# Side-chain swaps in a nanobody against a fungal glutaredoxin-like protein

The target was a glutaredoxin-like protein from Pezizales, or possibly one domain of it. The site covered one face of a helix, a neighboring strand and nearby loops, with aromatic and charged side chains lying close together.

Target sequence: MPLPRLPVHLTFFSRASCALCTNARQILAQAWERRPFEYVEIDVMTTPEKKWKDAYEFDVPVIHVVPTIGKEAMGDITEEGKKLMHRFSVDEVTSVLEEVAKLRREK

Starting nanobody (VHH): EVQLVESGGGVVQPGGSLRLSCVASRILSSNAIMAWYRQTPGNQRDWLATILSDLLQVYADSVKGRFTVSRDNAKNTVYLQMNSLRPEDTALYYCRDFRYDYWGQGTLVTVSS

Computed backbone of the complex, before any changes:
């Protein structure tokens, strides 16, 4: 298998009836094909965690990219994480994924 | 620990169709990432398809347009619909939970005239 998984976790915040979110999924599919990564999608309007609706109801699509550090809570951004909002390209997503992946190697 | 059981393999003619199933031993979250792989003797397992969410699936180029991955959360099952099968699709097919390194036993698909 020539596609090793990056040690990063990507959370995608979306909502229904969101054209930008539909476009973002296509971009995330292309990024995942280049290098697999952990992925969770949260619909901010239906999630039991009200904080995501409060934060992103009018700002989706949003991605948070954090280093993988076990099976900790999904969606939260850390000091080491990165965020992209609204419109982003496959190259921008790939660059953020690689940048965050490097951070887990530093002491 | 999750056990995965594949089924639905068999012998089909070229151009035929099969639907593979992967049943998990316990309930998978709607956010579980499930993938399908295949293996021929003497080779590594080849990735085929991943369901990242109900709205996002990705495919290897060799199967795009022919294979579809889907999921029925109520049945705790992931499917691989295989259409327009070719002799080179002959392999042992596995499902995998992407977050954990759990694999099923595999189900054999033979495409032969």
């Amino acid at each position: 298998m020539p596609l090793p998984r990056l040690p990063v976790h990507l959370t995608f915040f979306s909502r229904a009836s969101c054209a930008l979110c539909t476009n973002a999924r296509q971009i995330l599919a292309q990024a995942w094909e280049r290098r697999p990564f952990e992925y969770v999608e949260i619909d901010v309007m239906t999630t039991p965690e009200k904080k995501w609706k409060d934060a992103y109801e009018f700002d989706v699509p949003v991605i948070h990219v954090v280093p993988t550090i076990g099976k900790e809570a999904m969606g939260d951004i850390t000091e080491e994480g990165k965020k992209l909002m609204h419109r982003f390209s496959v190259d921008e997503v790939t660059s953020v994924l690689e940048e965050v992946a490097k951070l887990r190697r530093e002491k | 620990e999750v056990q995965l059981v594949e089924s639905g393999g068999g012998v089909v003619q070229p151009g035929g169709s099969l639907r593979l199933s992967c049943v998990a031993s316990r309930i998978l979250s709607s956010n579980a990432i499930m993938a399908w792989y295949r293996q021929t003797p003497g080779n590594q397992r080849d990735w085929l398809a991943t369901i990242l969410s109900d709205l996002l699936q990705v495919y290897a180029d060799s199967v795009k347009g022919r294979f579809t991955v889907s999921r029925d959360n109520a049945k705790n099952t992931v499917y691989l619909q295989m259409n327009s099968l070719r002799p080179e699709d002959t392999a042992l097919y596995y499902c995998r939970d992407f977050r954990y390194d759990y694999w099923g036993q595999g189900t054999l698909v033979t495409v032969s005239s």

Numbering runs sequentially along each chain and follows no antibody scheme. All structures and binding outcomes here were computed, and none was measured. Each variant was compared with the reference, meaning the best design up to that point.

## Isoleucine in place of Leu55

With the starting design as the baseline, isoleucine in place of Leu55 sharply lowered predicted affinity. This CDR2 leucine had rested against Arg25 on the target helix, and the variant could not be placed reliably on the target. Isoleucine branches at the beta carbon, right beside the backbone, which may have suited the loop poorly.

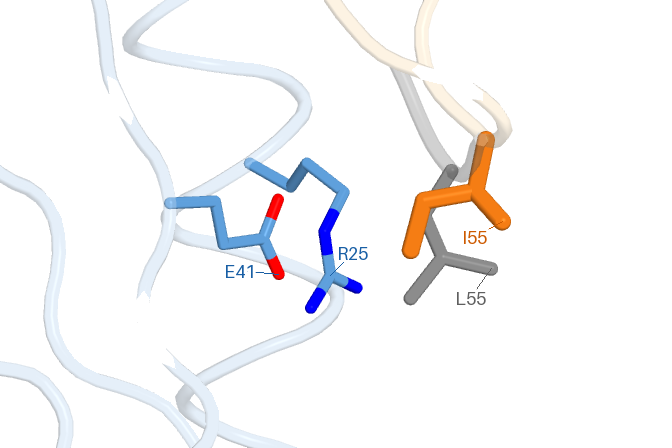
Isoleucine in place of binder Leu55 near target Arg25 and Glu41, with the old side chain gray, the new one orange and target residues blue. Here and below, any dashes link polar atoms that lie close in one sampled model; some don't hold up in repeat predictions, and the text doesn't count them.

## Tyrosine in place of Leu55

Introducing tyrosine in place of Leu55 increased predicted affinity. The partner was still the target's Arg25, so the gain did not come from reaching a new residue. An aromatic ring can lie against arginine's flat, charged end, and it plausibly covered that side chain better than leucine had. This variant became the reference, and Tyr55 was carried forward.

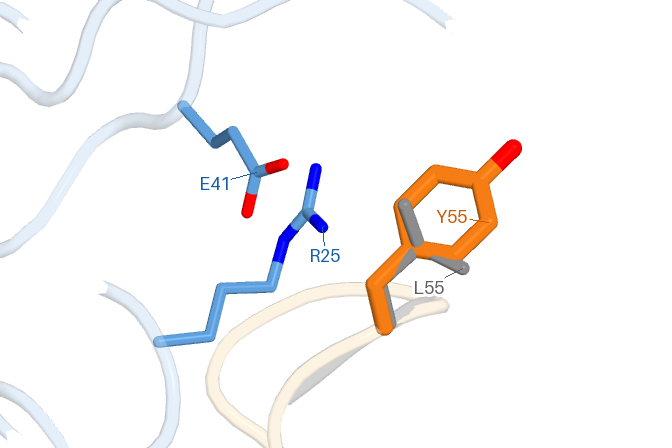
Tyrosine in place of binder Leu55, with target Arg25 and Glu41.

## Glutamate in place of Ile33

The variant with glutamate in place of the binder's Ile33 behaved as a badly compromised binder in the prediction. In CDR1, isoleucine had packed against target Glu38 and Tyr39. Glutamate gave up both contacts and formed a salt bridge with target Arg5. In CDR3, Phe98 also lost target Trp32, and Arg99 lost its packing and salt bridge with Glu38. One new ion pair apparently could not pay for the disturbed packing.

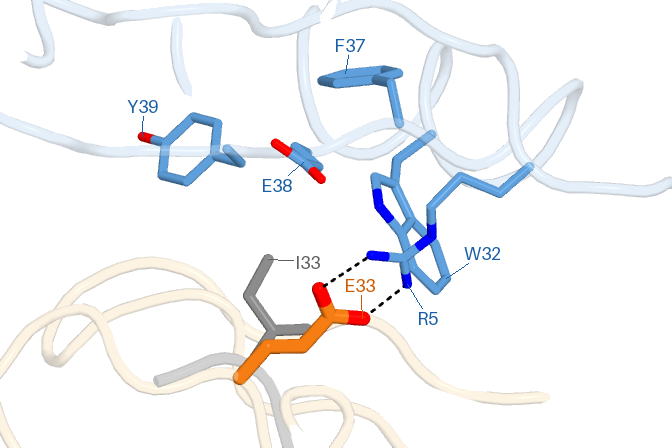
Glutamate in place of binder Ile33, with target Arg5, Trp32, Phe37, Glu38 and Tyr39.

## Serine in place of Phe98

With serine in place of Phe98, modelled binding was far weaker than the reference's. This CDR3 ring had sat among target Arg5, Trp32, Pro36 and Phe37, and without it no dependable binding arrangement emerged. A small, polar serine probably left that largely nonpolar patch uncovered.

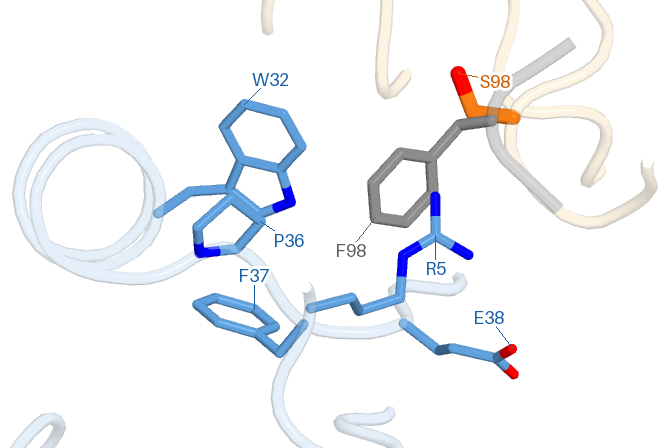
Serine in place of binder Phe98, with target Arg5, Trp32, Pro36, Phe37 and Glu38.

## Threonine in place of Ser53

For threonine in place of Ser53, predicted binding was steeply down. The CDR2 serine had fitted against Glu41 on the target strand and hydrogen-bonded to it. Threonine kept a hydroxyl, yet the modelled complex became uncertain. The extra methyl group may have crowded the spot or turned the hydroxyl away.

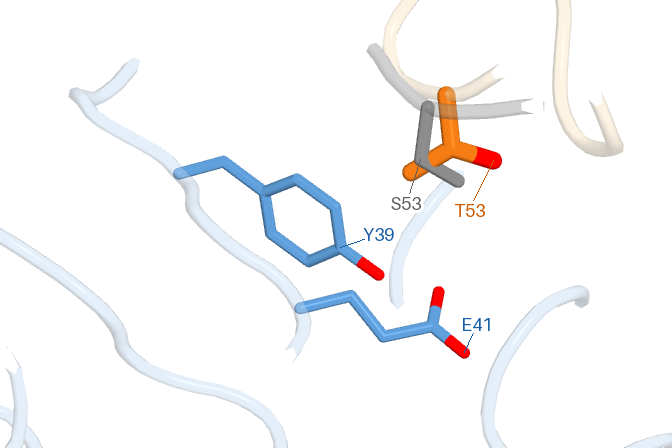
Threonine in place of binder Ser53, with target Tyr39 and Glu41.

## Isoleucine in place of Ser53

Relative to the reference, isoleucine in place of Ser53 greatly lowered predicted affinity, again leaving no trustworthy placement. Isoleucine added bulk and had no hydroxyl to offer target Glu41. Since threonine had fared badly too, the missing hydroxyl was unlikely to be the whole explanation.

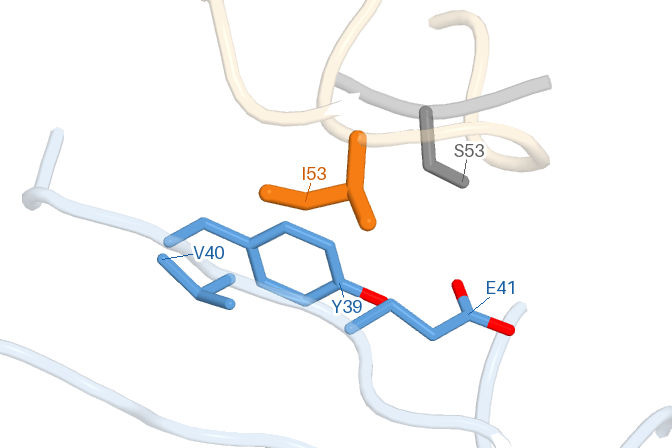
Isoleucine in place of binder Ser53, laid onto the earlier design's pose, with target Tyr39, Val40 and Glu41.

## Tryptophan in place of Tyr100

Putting tryptophan in place of Tyr100 left predicted affinity essentially unchanged. The CDR3 tyrosine had leaned on target Lys71, whereas tryptophan found no lasting partner. Binder Arg99 also lost its packing and salt bridge with target Glu38. These contacts therefore seemed to contribute little, and the reference kept Tyr100.

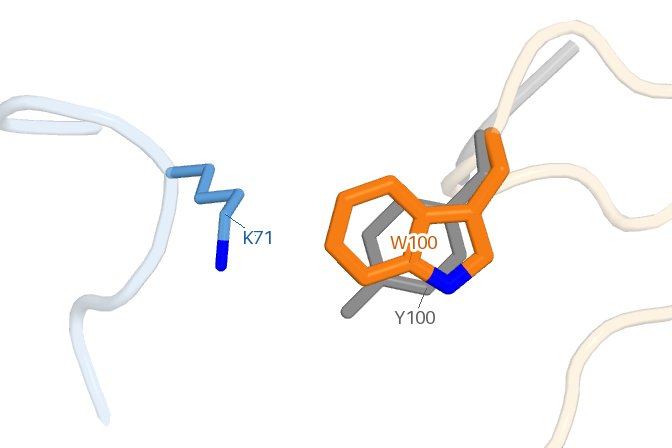
Tryptophan in place of binder Tyr100, with target Lys71.

## Threonine in place of Val58

The variant with threonine in place of Val58 came out as a much poorer predicted binder. This CDR2 valine had nestled against Ala29, Trp32 and Glu33 on the target helix, while the variant had no well-defined position. The two side chains are nearly the same shape, so the likely cost was a hydroxyl pressed against nonpolar surface.

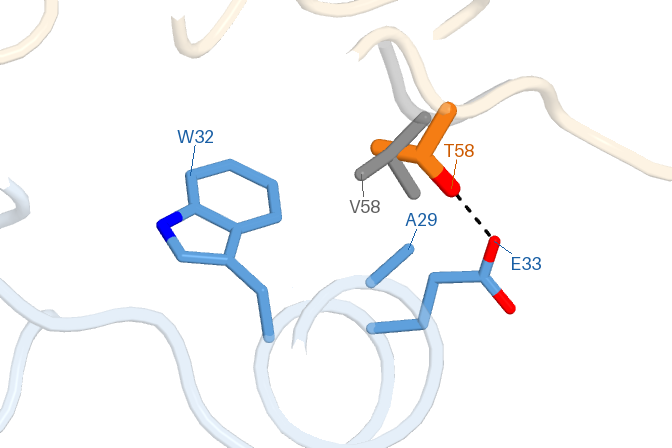
Threonine in place of binder Val58, with target Ala29, Trp32 and Glu33.

## Methionine in place of Leu52

With methionine in place of Leu52, computed binding was much weaker than that of the reference. The CDR2 leucine had touched two target aromatics, Trp32 on the helix and Tyr39 on the strand. Methionine is also hydrophobic, but it yielded no convincing complex. Leucine's compact, forked shape probably fitted those rings better than a longer, more flexible chain.

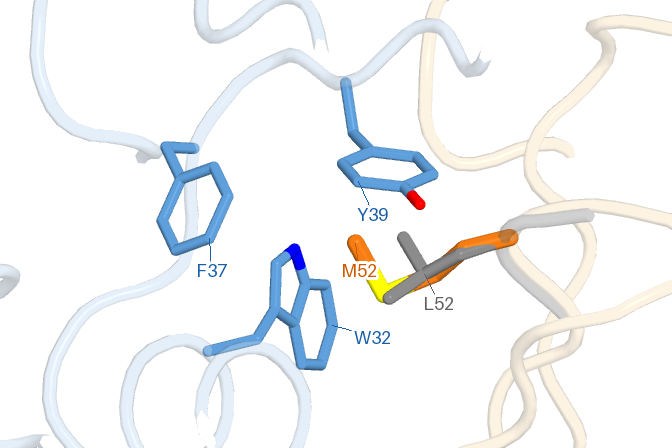
Methionine in place of binder Leu52, with target Trp32, Phe37 and Tyr39.

## Lysine in place of Leu52

The prediction for lysine in place of Leu52 was a large drop in binding. The model could not settle on how this variant met the target. Like methionine, lysine lacked leucine's shape, and it would also have brought a charge into the nonpolar contact with target Trp32 and Tyr39.

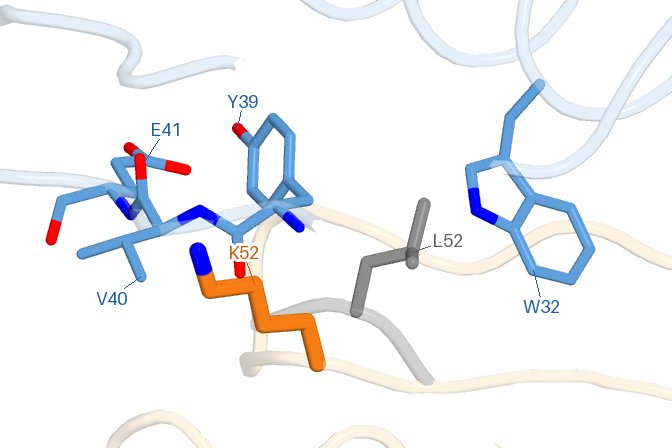
Lysine in place of binder Leu52, laid onto the earlier design's pose, with target Trp32, Tyr39, Val40 and Glu41.

## Phenylalanine in place of Tyr100

Against the reference, phenylalanine in place of Tyr100 kept predicted affinity at about baseline. As with tryptophan, the contact with target Lys71 faded, and binder Arg99 let go of target Glu38. Neither the tyrosine hydroxyl nor that salt bridge appeared essential. The swap was not carried forward.

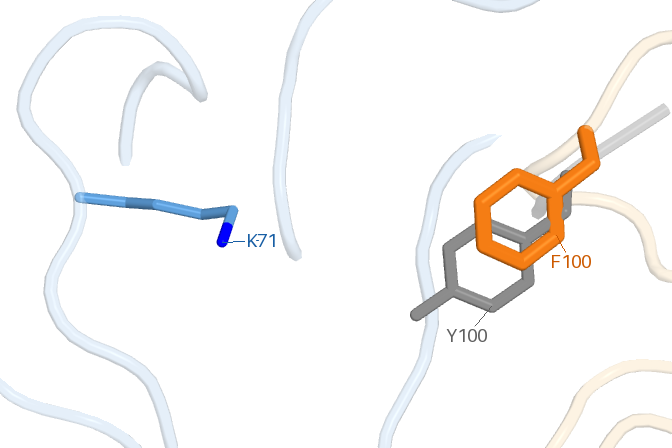
Phenylalanine in place of binder Tyr100, with target Lys71.

## Tyrosine in place of Ser53

Introducing tyrosine in place of Ser53 decreased predicted affinity by a wide margin, and the binder's placement became unreliable. Tyrosine carries its hydroxyl much farther from the backbone, so it could hardly have copied serine's bond to target Glu41. Threonine, isoleucine and tyrosine are all larger than serine, which suggested a shortage of room.

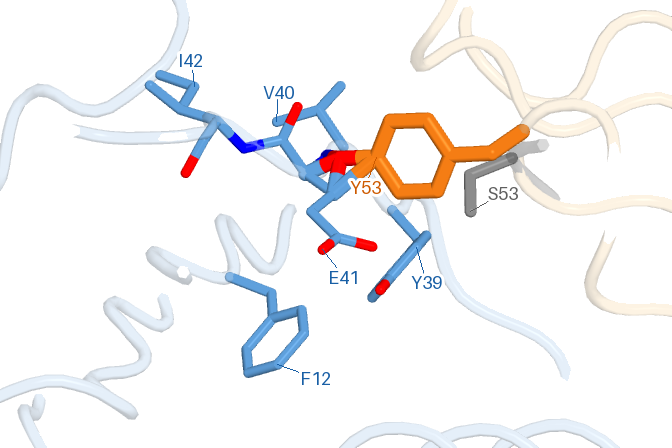
Tyrosine in place of binder Ser53, with target Phe12, Tyr39, Val40, Glu41 and Ile42.

## Leucine in place of Phe98

The variant with leucine in place of Phe98 was modelled as a severely weakened binder. It made a backbone hydrogen bond to target Arg5 and still touched Trp32, but the ring's packing against Arg5, Pro36 and Phe37 was gone. Being hydrophobic was apparently insufficient here without a broad face to span the patch.

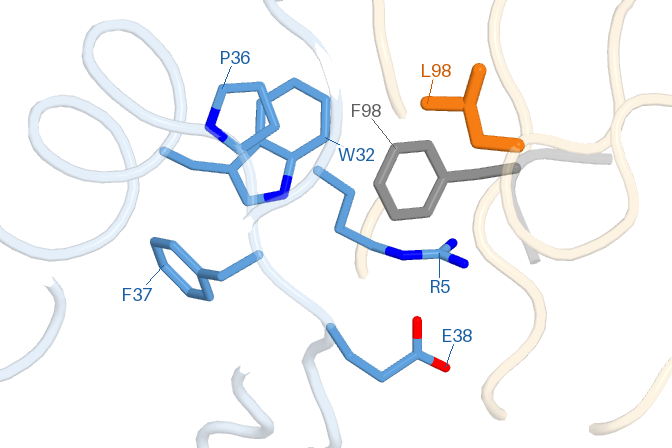
Leucine in place of binder Phe98, with target Arg5, Trp32, Pro36, Phe37 and Glu38.

## Phenylalanine in place of Val58

With phenylalanine in place of Val58, predicted binding fell far short of the reference's, and no credible complex was found. The ring was probably too large for valine's seat against target Ala29, Trp32 and Glu33. Together with the threonine result, this pointed to a need for something both small and nonpolar.

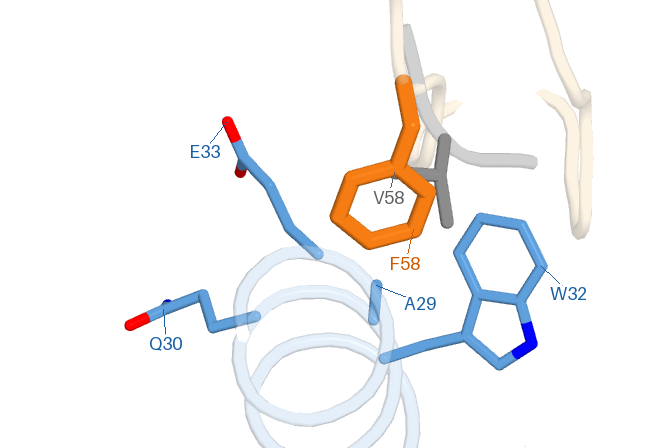
Phenylalanine in place of binder Val58, with target Ala29, Gln30, Trp32 and Glu33.

## Proline in place of Leu52

For proline in place of Leu52, computed binding was down heavily, with the variant's position on the target left unresolved. Proline lacks leucine's reach toward target Trp32 and Tyr39. It also restricts the backbone and removes an amide hydrogen, which may have distorted CDR2.

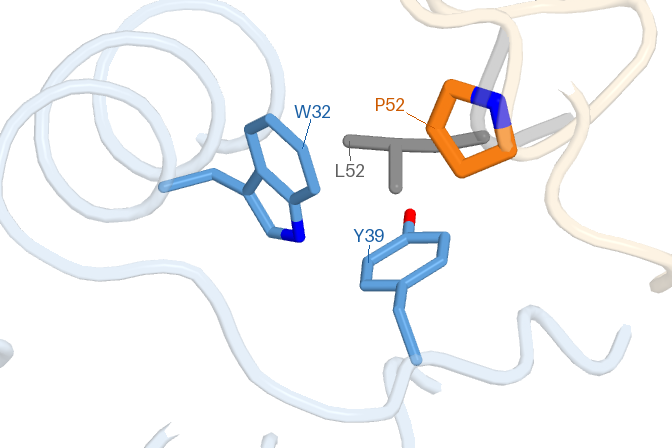
Proline in place of binder Leu52, laid onto the earlier design's pose, with target Trp32 and Tyr39.

## Tryptophan in place of Phe98

With the reference as the baseline, tryptophan in place of Phe98 raised predicted affinity. It retained the packing against target Arg5, Trp32, Pro36 and Phe37, reached Glu38 as well, and made a backbone hydrogen bond to Arg5. The leucine variant had made that bond too, so wider coverage by the double ring was the likelier source of the gain. This variant, carrying Tyr55 and Trp98, became the reference.

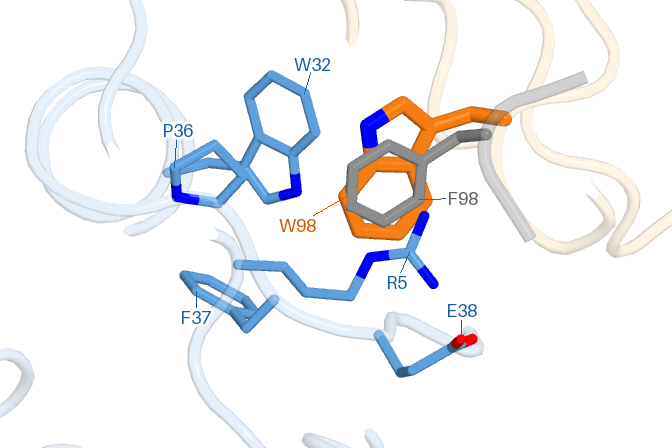
Tryptophan in place of binder Phe98, with target Arg5, Trp32, Pro36, Phe37 and Glu38.

## Isoleucine in place of Leu56

Introducing isoleucine in place of Leu56 decreased predicted affinity. Both side chains packed from CDR2 against target Arg25, Ala29 and Tyr39, so their own contacts did not explain the drop. Binder Ser53 did lose its packing against target Glu41, hinting that the different branching had nudged the loop. Leu56 stayed.

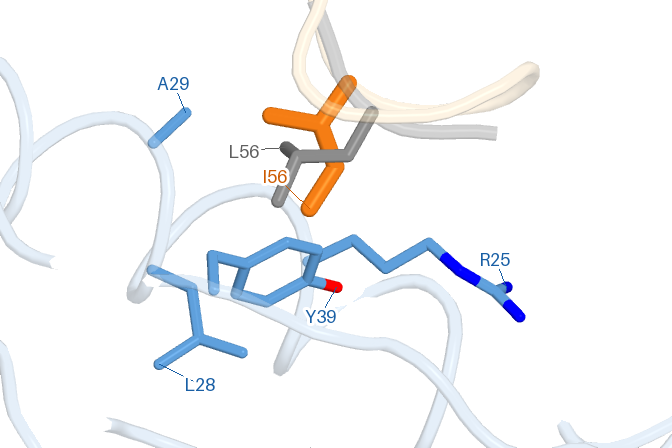
Isoleucine in place of binder Leu56, with target Arg25, Leu28, Ala29 and Tyr39.

## The resulting design and what the target wants

The best design carried tyrosine in place of Leu55 and tryptophan in place of Phe98. It was predicted to bind far better than the starting nanobody, with a confidently modelled interface.

Final sequence: EVQLVESGGGVVQPGGSLRLSCVASRILSSNAIMAWYRQTPGNQRDWLATILSDYLQVYADSVKGRFTVSRDNAKNTVYLQMNSLRPEDTALYYCRDWRYDYWGQGTLVTVSS

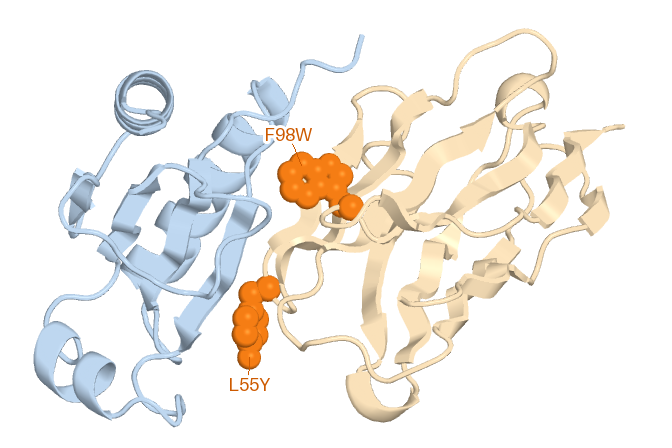
The whole final complex, with the target pale blue, the binder pale orange and the side chains that differ from the start as orange spheres.

The predictions favored close packing around the target's Trp32 and Tyr39, with aromatic rings against its arginines. Binder position 98 did best with tryptophan spanning the patch from Arg5 to Trp32, Pro36 and Phe37. Position 55 did best with tyrosine against Arg25.

Elsewhere, they favored the binder's original side chains: Leu52 against the two target aromatics, Leu56 and the small, nonpolar Val58 along the helix, Ile33 on Tyr39, and a compact Ser53 hydrogen-bonded to Glu41. Position 100 accepted each aromatic tried, and the salt bridge from binder Arg99 to target Glu38 looked dispensable.

The changes to avoid, by these predictions, were extra bulk at 53 or 58, a smaller side chain at 98, and polar or charged groups at 33, 52 or 58. Even conservative swaps were costly in CDR2, including methionine at 52 and isoleucine at 55 or 56, which suggested that this surface selects for shape as well as hydrophobicity.